Mutating a minibinder against the collagen alpha-5(VI) VWFA domain

The target is the VWFA domain of the human collagen alpha-5(VI) chain: DIHFLIDGSSSIQEKQFEQIKRFMLEVTEMFSIGPDKVRVGVVQYSDDTEVEFYITDYSNDIDLRKAIFNIKQLTGGTYTGKALDYILQIIKNGMKDRMSKVPCYLIVLTDGMSTDRVVEPAKRLRAEQITVHAVGIGAANKIELQEIAGKEERVSFGQNFDALKSIKNEV

The starting binder is: MSERERERERERERRRLERLIRRLIRRAERLMRGMQRVARDPGGSAETYEELALDYAFTITMIQLLREFWRSL

Predicted starting complex, target first:
């Protein structure tokens, strides 16, 4: 299962939001989409959190990509901590329907300018054996991204060329 | 489906993931070089640099996801 938590706040430029949608489309292409394969869900947040679709809503590649393409930016504030707690409940409900222990990934895309605290919500997510990646948009707050992901190796942002070097060394 | 068939399917998926990871590493290198060129160019666009930077971050994330998925097979 792959869950996206995308920052739809006003600080995210329209062009950046479109790049986020293209990114999500590309990730869905990398995996086999289906009820017994990879399931994808998307949640957007700003002042409040909105479910764009649940992991159960689309079971094929074509419908999933159309849903991603149609996502519209919410605009508003940046309440990342609230959104993390919200998506935790969504992920836990989806895990109940899978009796086997299937890897669960959460990809958080944000500029790291949260109005509320993210440390405790992020810890709760990681305690549920959810693998959290944090992707920085623009001049993202690296400290907040690390708080969200829990590990530097699960934080991605532009200008971090050391990350590519580390990936190549781990071959 | 037999266990042998499931193992062969997992091995095919591992090889697919490995090929995709190598392609993404090459893309990340191209993006890095592109960012360095734009940064050096006095006429370089800040907008272009920022676009390349975000694509680079996304490419790194995709590589990391695929490696974690590969390890889970």
């Amino acid at each position: 299962d792959i869950h996206f938590l995308i920052d739809g706040s006003s600080s995210i430029q329209e062009k950046q939001f479109e790049q986020i949608k293209r990114f999500m489309l590309e990730v869905t292409e990398m995996f086999s989409i289906g009820p017994d394969k990879v399931r994808v869900g998307v949640v957007q947040y700003s002042d409040d959190t909105e479910v764009e679709f649940y992991i159960t809503d689309y079971s094929n590649d074509i419908d999933l990509r159309k849903a991603i393409f149609n996502i519209k930016q919410l605009t508003g504030g940046t309440y990342t901590g609230k959104a993390l707690d919200y998506i935790l409940q969504i992920i836990k409900n989806g895990m109940k329907d899978r009796m086997s222990k299937v890897p669960c990934y959460l990809i958080v895309l944000t500029d790291g300018m949260s109005t509320d605290r993210v440390v405790e919500p992020a810890k709760r997510l990681r305690a549920e054996q959810i693998t959290v990646h944090a992707v920085g948009i623009g001049a993202a707050n690296k400290i907040e991204l690390q708080e969200i992901a829990g590990k530097e190796e699960r934080v991605s942002f532009g200008q971090n060329f050391d990350a590519l070097k580390s990936i190549k060394n781990e071959v | 489906m037999s266990e042998r068939e499931r193992e062969r399917e997992r091995e095919r998926e591992r090889r697919r993931l490995e090929r995709l990871i190598r392609r993404l590493i090459r893309r990340a290198e191209r993006l890095m070089r592109g960012m360095q060129r734009v940064a050096r160019d006095p006429g370089g666009s800040a907008e272009t640099y920022e676009e390349l930077a975000l694509d680079y971050a996304f490419t790194i994330t995709m590589i990391q996801l695929l490696r974690e998925f590969w390890r889970s097979l």

Every structure and effect on binding here comes from a model's predictions, not from measurement.

1. F58L+T61S+E68D+F69Y changes the binder's second helix. Phe58 and Thr61 lie against the target's Phe23 and Val135, Glu68 bonds with its His133 and Arg154, and Phe69 rests on its Phe31. Seemingly, the variant's predicted affinity is higher than the starting design's, and it becomes the parent. Leu58 and Ser61 keep Phe23 but release Val135, Asp68 retains both polar partners, and Tyr69 adds a backbone hydrogen bond to the target's Tyr105. Smaller side chains may seat the helix better, though no single mutation can be credited.

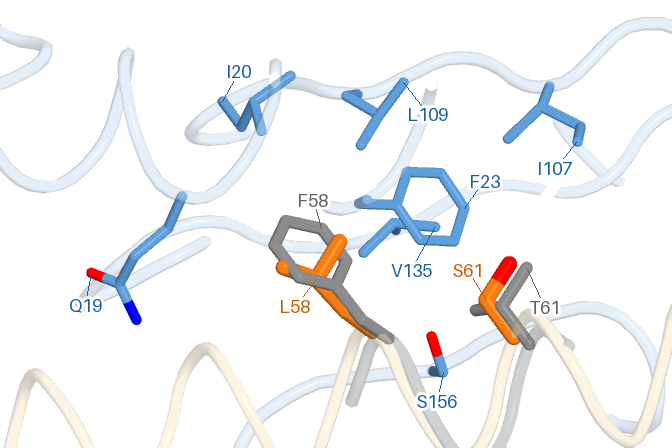
F58L and T61S near the target's Phe23 and Val135, with old side chains gray, new ones orange and target residues blue. These views use one predicted model apiece and draw its polar contacts as dashes; a bond that most other predictions lack is treated as absent in the text.

2. E47D+Y49D+D55Q+Y69F alters the binder's contacts with the target's Lys15, Gln159, Gln19 and Tyr105, respectively. The variant is predicted to bind less avidly than the parent. Asp47 hardly reaches Lys15, Asp49 has no steady partner, Gln55 only grazes Gln19, and Phe69 trades its hydrogen bond for packing. Together, these lost polar links probably explain the drop.

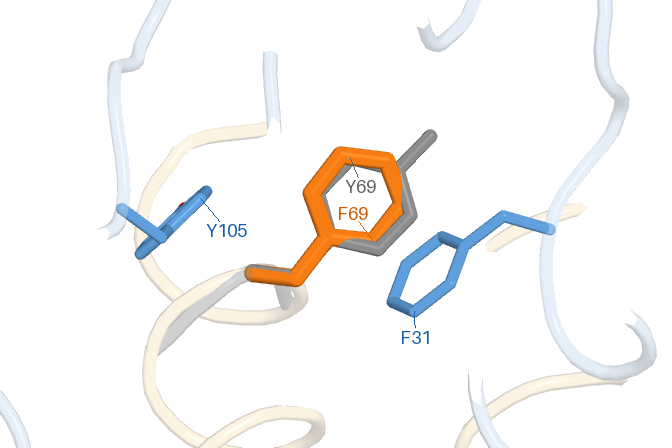
Y69F beside the target's Phe31 and Tyr105.

3. L65A trims a leucine that sits against the target's Phe31 and Tyr105. After this mutation, the binder is expected to lose affinity relative to the parent. Ala65 touches the target's His133 instead, and the binder's Ser61 slips off Phe23. A methyl group appears too small to fill the space beside the two aromatic rings.

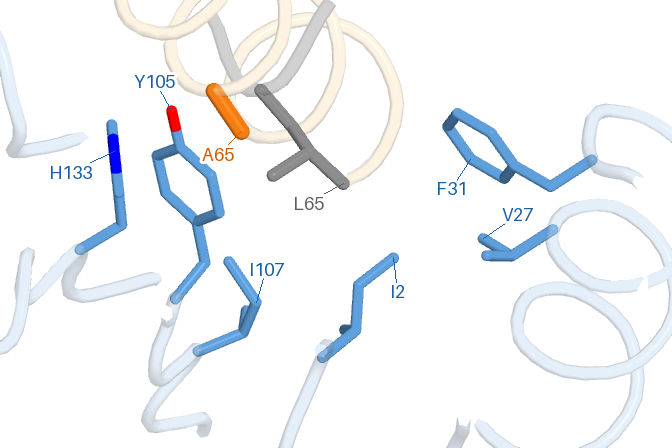
L65A with the target's Phe31, Tyr105 and His133.

4. In E47K+E50F+L66R, the outgoing Glu47 pairs with the target's Lys15, Glu50 brushes its Gln13, and Leu66 covers its Met30 and Phe31. Predicted affinity is far lower than the parent's. The model cannot place this binder reliably, so its contacts are unknown. Lys47 could repel Lys15, and Arg66 would bring charge onto a hydrophobic patch, but both explanations are conjecture.

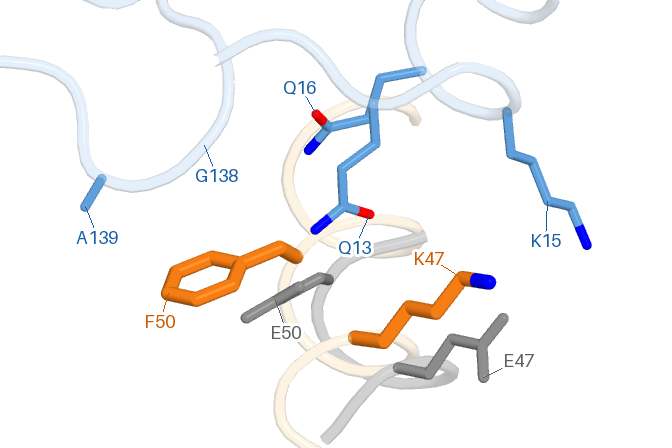
E50F and E47K near the target's Gln13, Lys15 and Gln16.

5. M32F+R67Q+D68N replaces a methionine on the target's Phe161 and two residues that form salt bridges, Arg67 to the target's Glu170 and Asp68 to its Arg154. The variant is expected to bind more weakly than the parent. Phe32 still meets Phe161 and Asn68 still hydrogen-bonds to the target's His133, but both bridges disappear. Losing the charge pairs is a plausible cause, although neither is tested alone here.

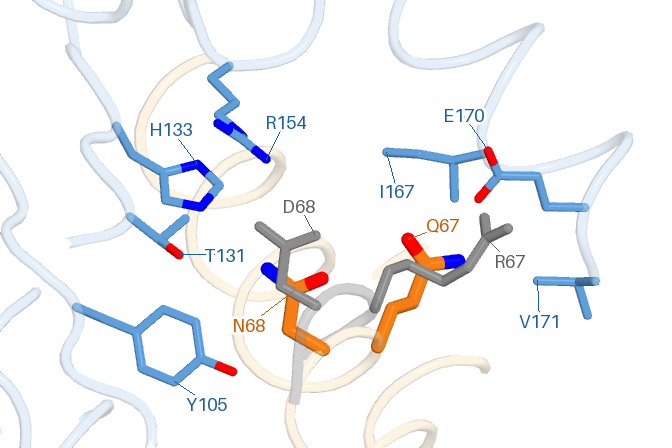
D68N and R67Q near the target's His133, Arg154 and Glu170.

6. L20M+M35F+L58V changes Leu20, on the target's Met30, along with Met35, on its Gln159 and Phe161, and Leu58, on its Gln19 and Phe23. The model predicts a loss in affinity relative to the parent. Met20 keeps its partner, but Phe35 loses Gln159 and Val58 loses Gln19. A rigid ring and a shorter branched side chain may cover these surfaces less well.

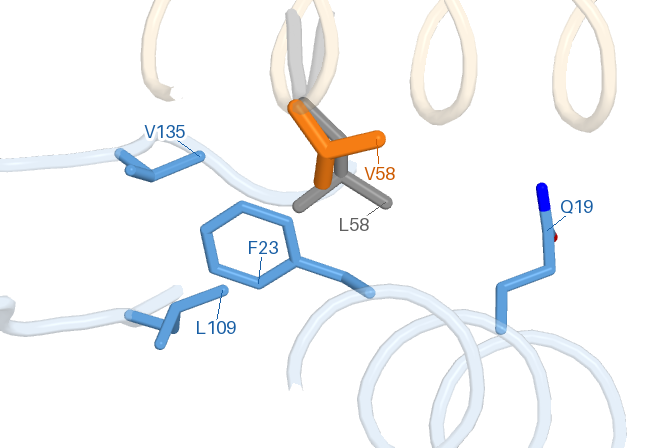
L58V with the target's Gln19 and Phe23.

7. S61G removes a small side chain that touches the target's Phe23. Seemingly, modelled affinity is about the same as the parent's, so Ser61 stays. Gly61 makes only faint contact with the target's Val135 and Ser156, suggesting that the serine side chain contributes little.

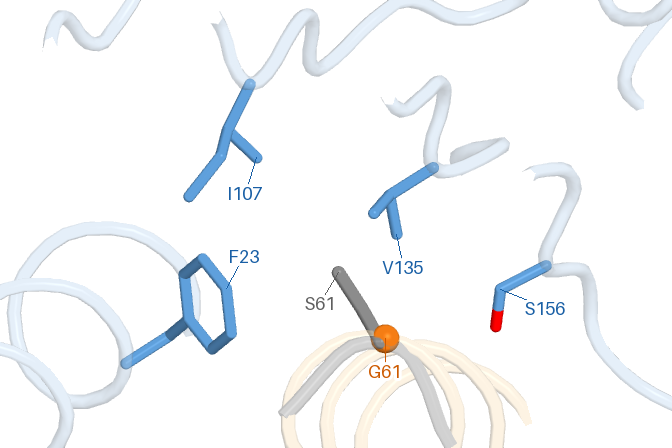
S61G near the target's Phe23, Val135 and Ser156.

8. R16M+A57L+S61N replaces Arg16, which hydrogen-bonds to the backbone of the target's Met30, plus Ala57 and Ser61, which touch its Phe157 and Phe23. The variant is predicted to bind less avidly than the parent. Met16 finds no lasting partner, while Leu57 reaches the target's Gly158 and Asn61 bonds to its His133. The binder's Leu54 and Tyr56 lose some packing, so the added bulk may displace the helix, though losing Arg16 could matter too.

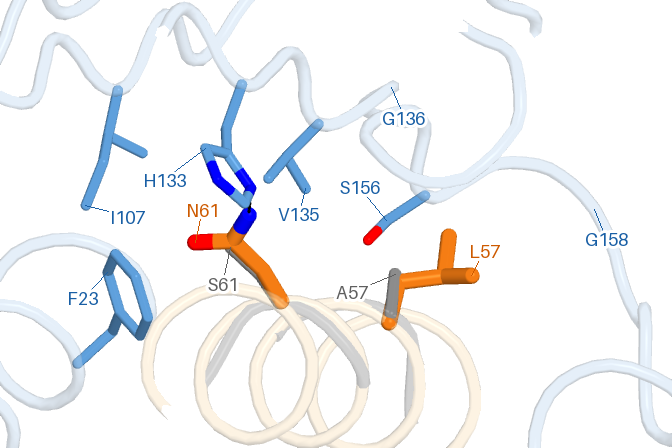
A57L and S61N near the target's His133, Ser156 and Gly158.

9. E18M changes a first-helix glutamate that has no steady contact with the target. After this mutation, the binder is predicted to gain affinity over the parent, and the variant takes its place. Met18 just grazes the target's Val171. An uncharged side chain may suit that hydrophobic neighbour, but so light a touch does not fully explain the gain.

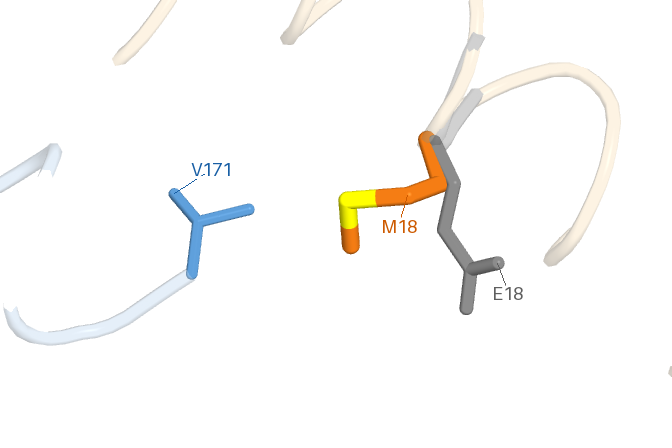
E18M beside the target's Val171.

10. D55N neutralizes an aspartate that hydrogen-bonds to the target's Gln19. Predicted affinity is essentially unchanged, and the parent is kept. Asn55 makes the same bond, so length and hydrogen bonding probably count for more than charge here.

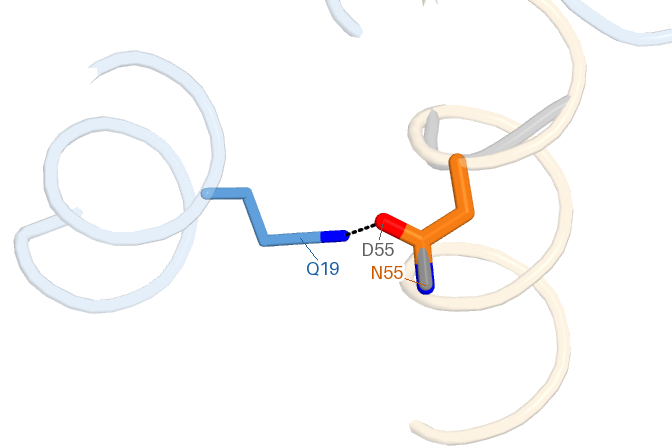
D55N beside the target's Gln19.

11. R71H replaces an arginine near the binder's C-terminus that pairs with the target's Glu153 and Glu170. The variant is expected to bind about as well as the parent, which stays. His71 makes no steady contact, and the binder's Arg67 also loses its bridge to Glu153. Nearby like-charge pairings vanish as well, which may offset these losses.

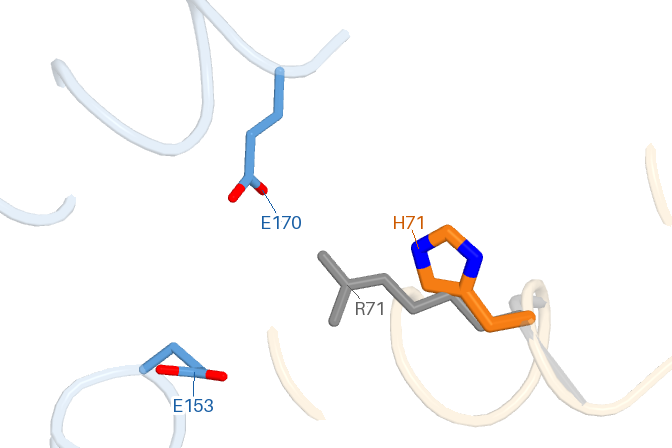
R71H with the target's Glu153 and Glu170.

12. R16E+I21W+E29D changes three first-helix residues: Arg16 bonds to the backbone of the target's Met30, Ile21 brushes its Val171, and Glu29 packs and pairs with its Lys168. A loss in affinity relative to the parent is expected. Trp21 gains packing on the target's Ile167 and Val171, and Asp29 keeps the salt bridge without the packing. Glu16 cannot donate arginine's hydrogen bond, a loss shared with variant 8 and a possible cause in both.

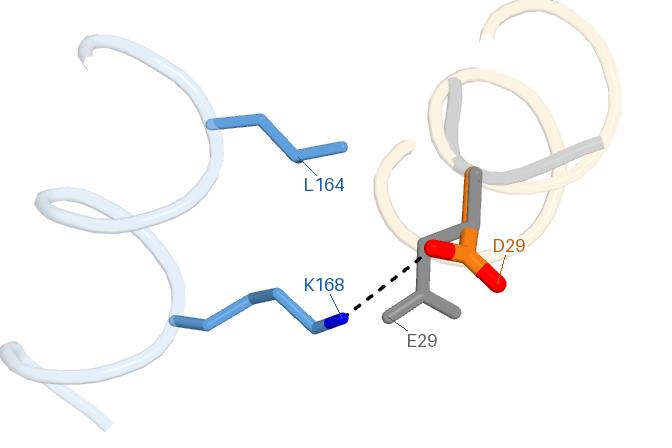
E29D near the target's Leu164 and Lys168.

13. In E51Y+I60L+R67K, the outgoing Glu51 touches the target's Lys15 and Gln19, Ile60 its Ser156, Leu164 and Ile167, and Arg67 its Glu153 and Glu170. Seemingly, computed affinity matches the parent's, and the mutations are not kept. Tyr51 packs against Gln19, Leu60 retains only Leu164, and Lys67 pairs with Glu170. Gains and losses may cancel, helped by moving a positive charge away from the target's Arg154.

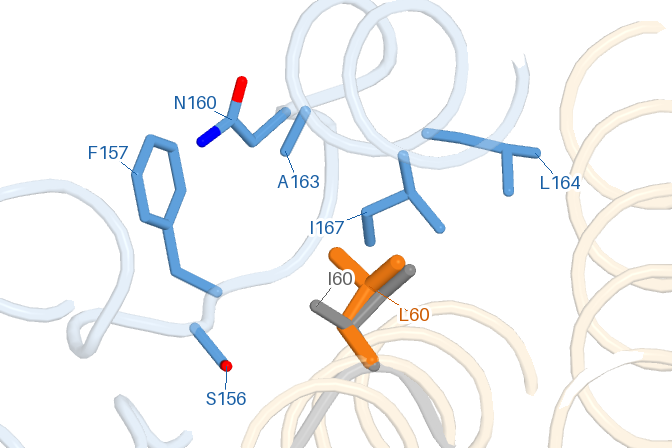
I60L with the target's Ser156, Leu164 and Ile167.

14. E51R+R67M+W70R revisits Glu51, by the target's Lys15 and Gln19, and Arg67, which bridges to its Glu153 but lies close to its Arg154. Trp70 has no steady partner. The variant is predicted to bind more avidly than the parent and replaces it. Arg51 keeps a backbone hydrogen bond to Gln19, Arg70 stays clear of the target, and Met67 lies on the target's Ile167 and Glu170. Hydrophobic packing without charge repulsion may favor methionine, but the three effects cannot be separated.

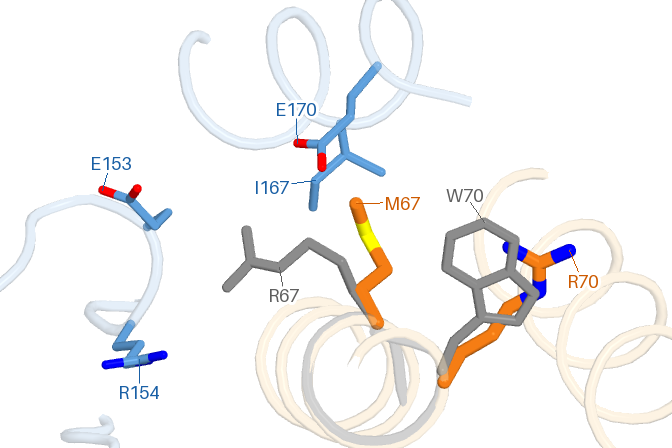
R67M and W70R near the target's Glu153, Arg154, Ile167 and Glu170.

15. I25V+E29D+S61R+M67R changes Ile25, on the target's Ile167, Lys168 and Val171, as well as its Lys168 partner Glu29, its Phe23 partner Ser61, and Met67, which also touches Ile167. The model predicts a large loss in affinity relative to the parent. Val25 and Arg67 both leave Ile167, while Asp29 keeps its salt bridge. Arg61 bonds to the target's His133 and nearby backbone, but the binder's Gln64 loses its hold on the target's Glu153. Crowding a large charged residue into the interface, with less cover on Ile167, may outweigh the new bonds.

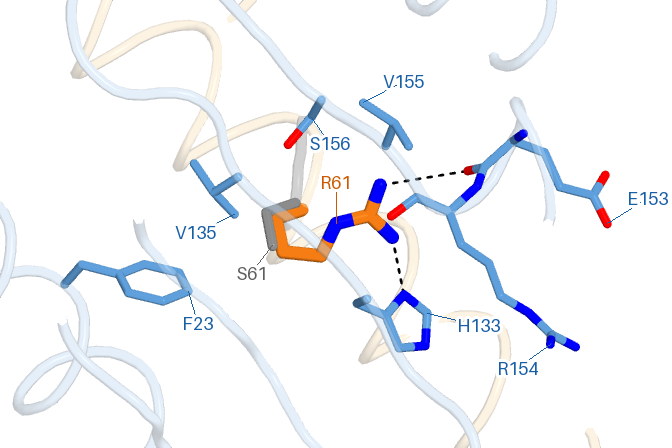
S61R among the target's Phe23, His133, Glu153 and Arg154.

16. Y49H+L65V+D68S replaces Tyr49, on the target's Gln159, along with Leu65, on its Phe31 and Tyr105, and Asp68, bonded to its His133 and Arg154. Predicted affinity is far lower than the parent's. His49 preserves its contacts, but Val65 loses Phe31 and Ser68 swaps both partners for Tyr105. This echoes variants 3 and 5, pointing to a shortened residue 65 and an uncharged residue 68 as likely causes.

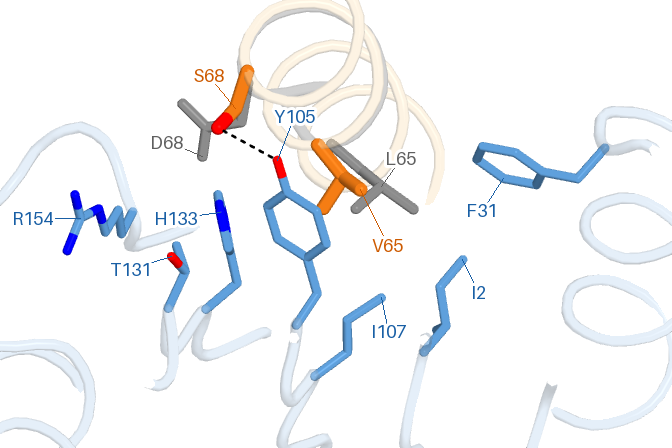
L65V and D68S near the target's Phe31, Tyr105, His133 and Arg154.

The best design is variant 14, which carries E18M+E51R+F58L+T61S+R67M+E68D+F69Y+W70R. It has a confidently modelled interface and is predicted to bind far better than the starting design: MSERERERERERERRRLMRLIRRLIRRAERLMRGMQRVARDPGGSAETYERLALDYALTISMIQLLMDYRRSL

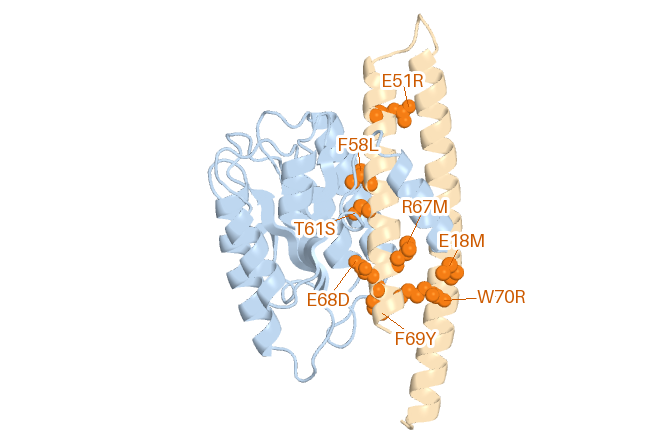
The final complex, with the target pale blue, the binder pale orange and side chains that differ from the start as orange spheres.

For this target, the predictions favor hydrophobic cover from the binder's second helix: Leu58 and Met62 on the target's Phe23, and Leu65, Leu66 and Tyr69 around its Phe31. The binder's Ile25, Tyr56, Ile60 and Met67 cover the target's Leu164 and Ile167, with Met18 beside Val171. Leu65 and Met18 have the clearest support, since each is tested alone.

Among the binder's polar residues, the predictions favor an acid at 68 for the target's Arg154, Arg16 for its Met30 backbone, Glu47 for its Lys15, and Asp or Asn at 55 for its Gln19. Position 61 does best with serine or glycine, while Arg71 appears replaceable. Avoid shortening Leu65 and, on the weaker evidence of combined mutations, avoid bulk at 57 and 61, charge at 66 and a neutral residue at 68.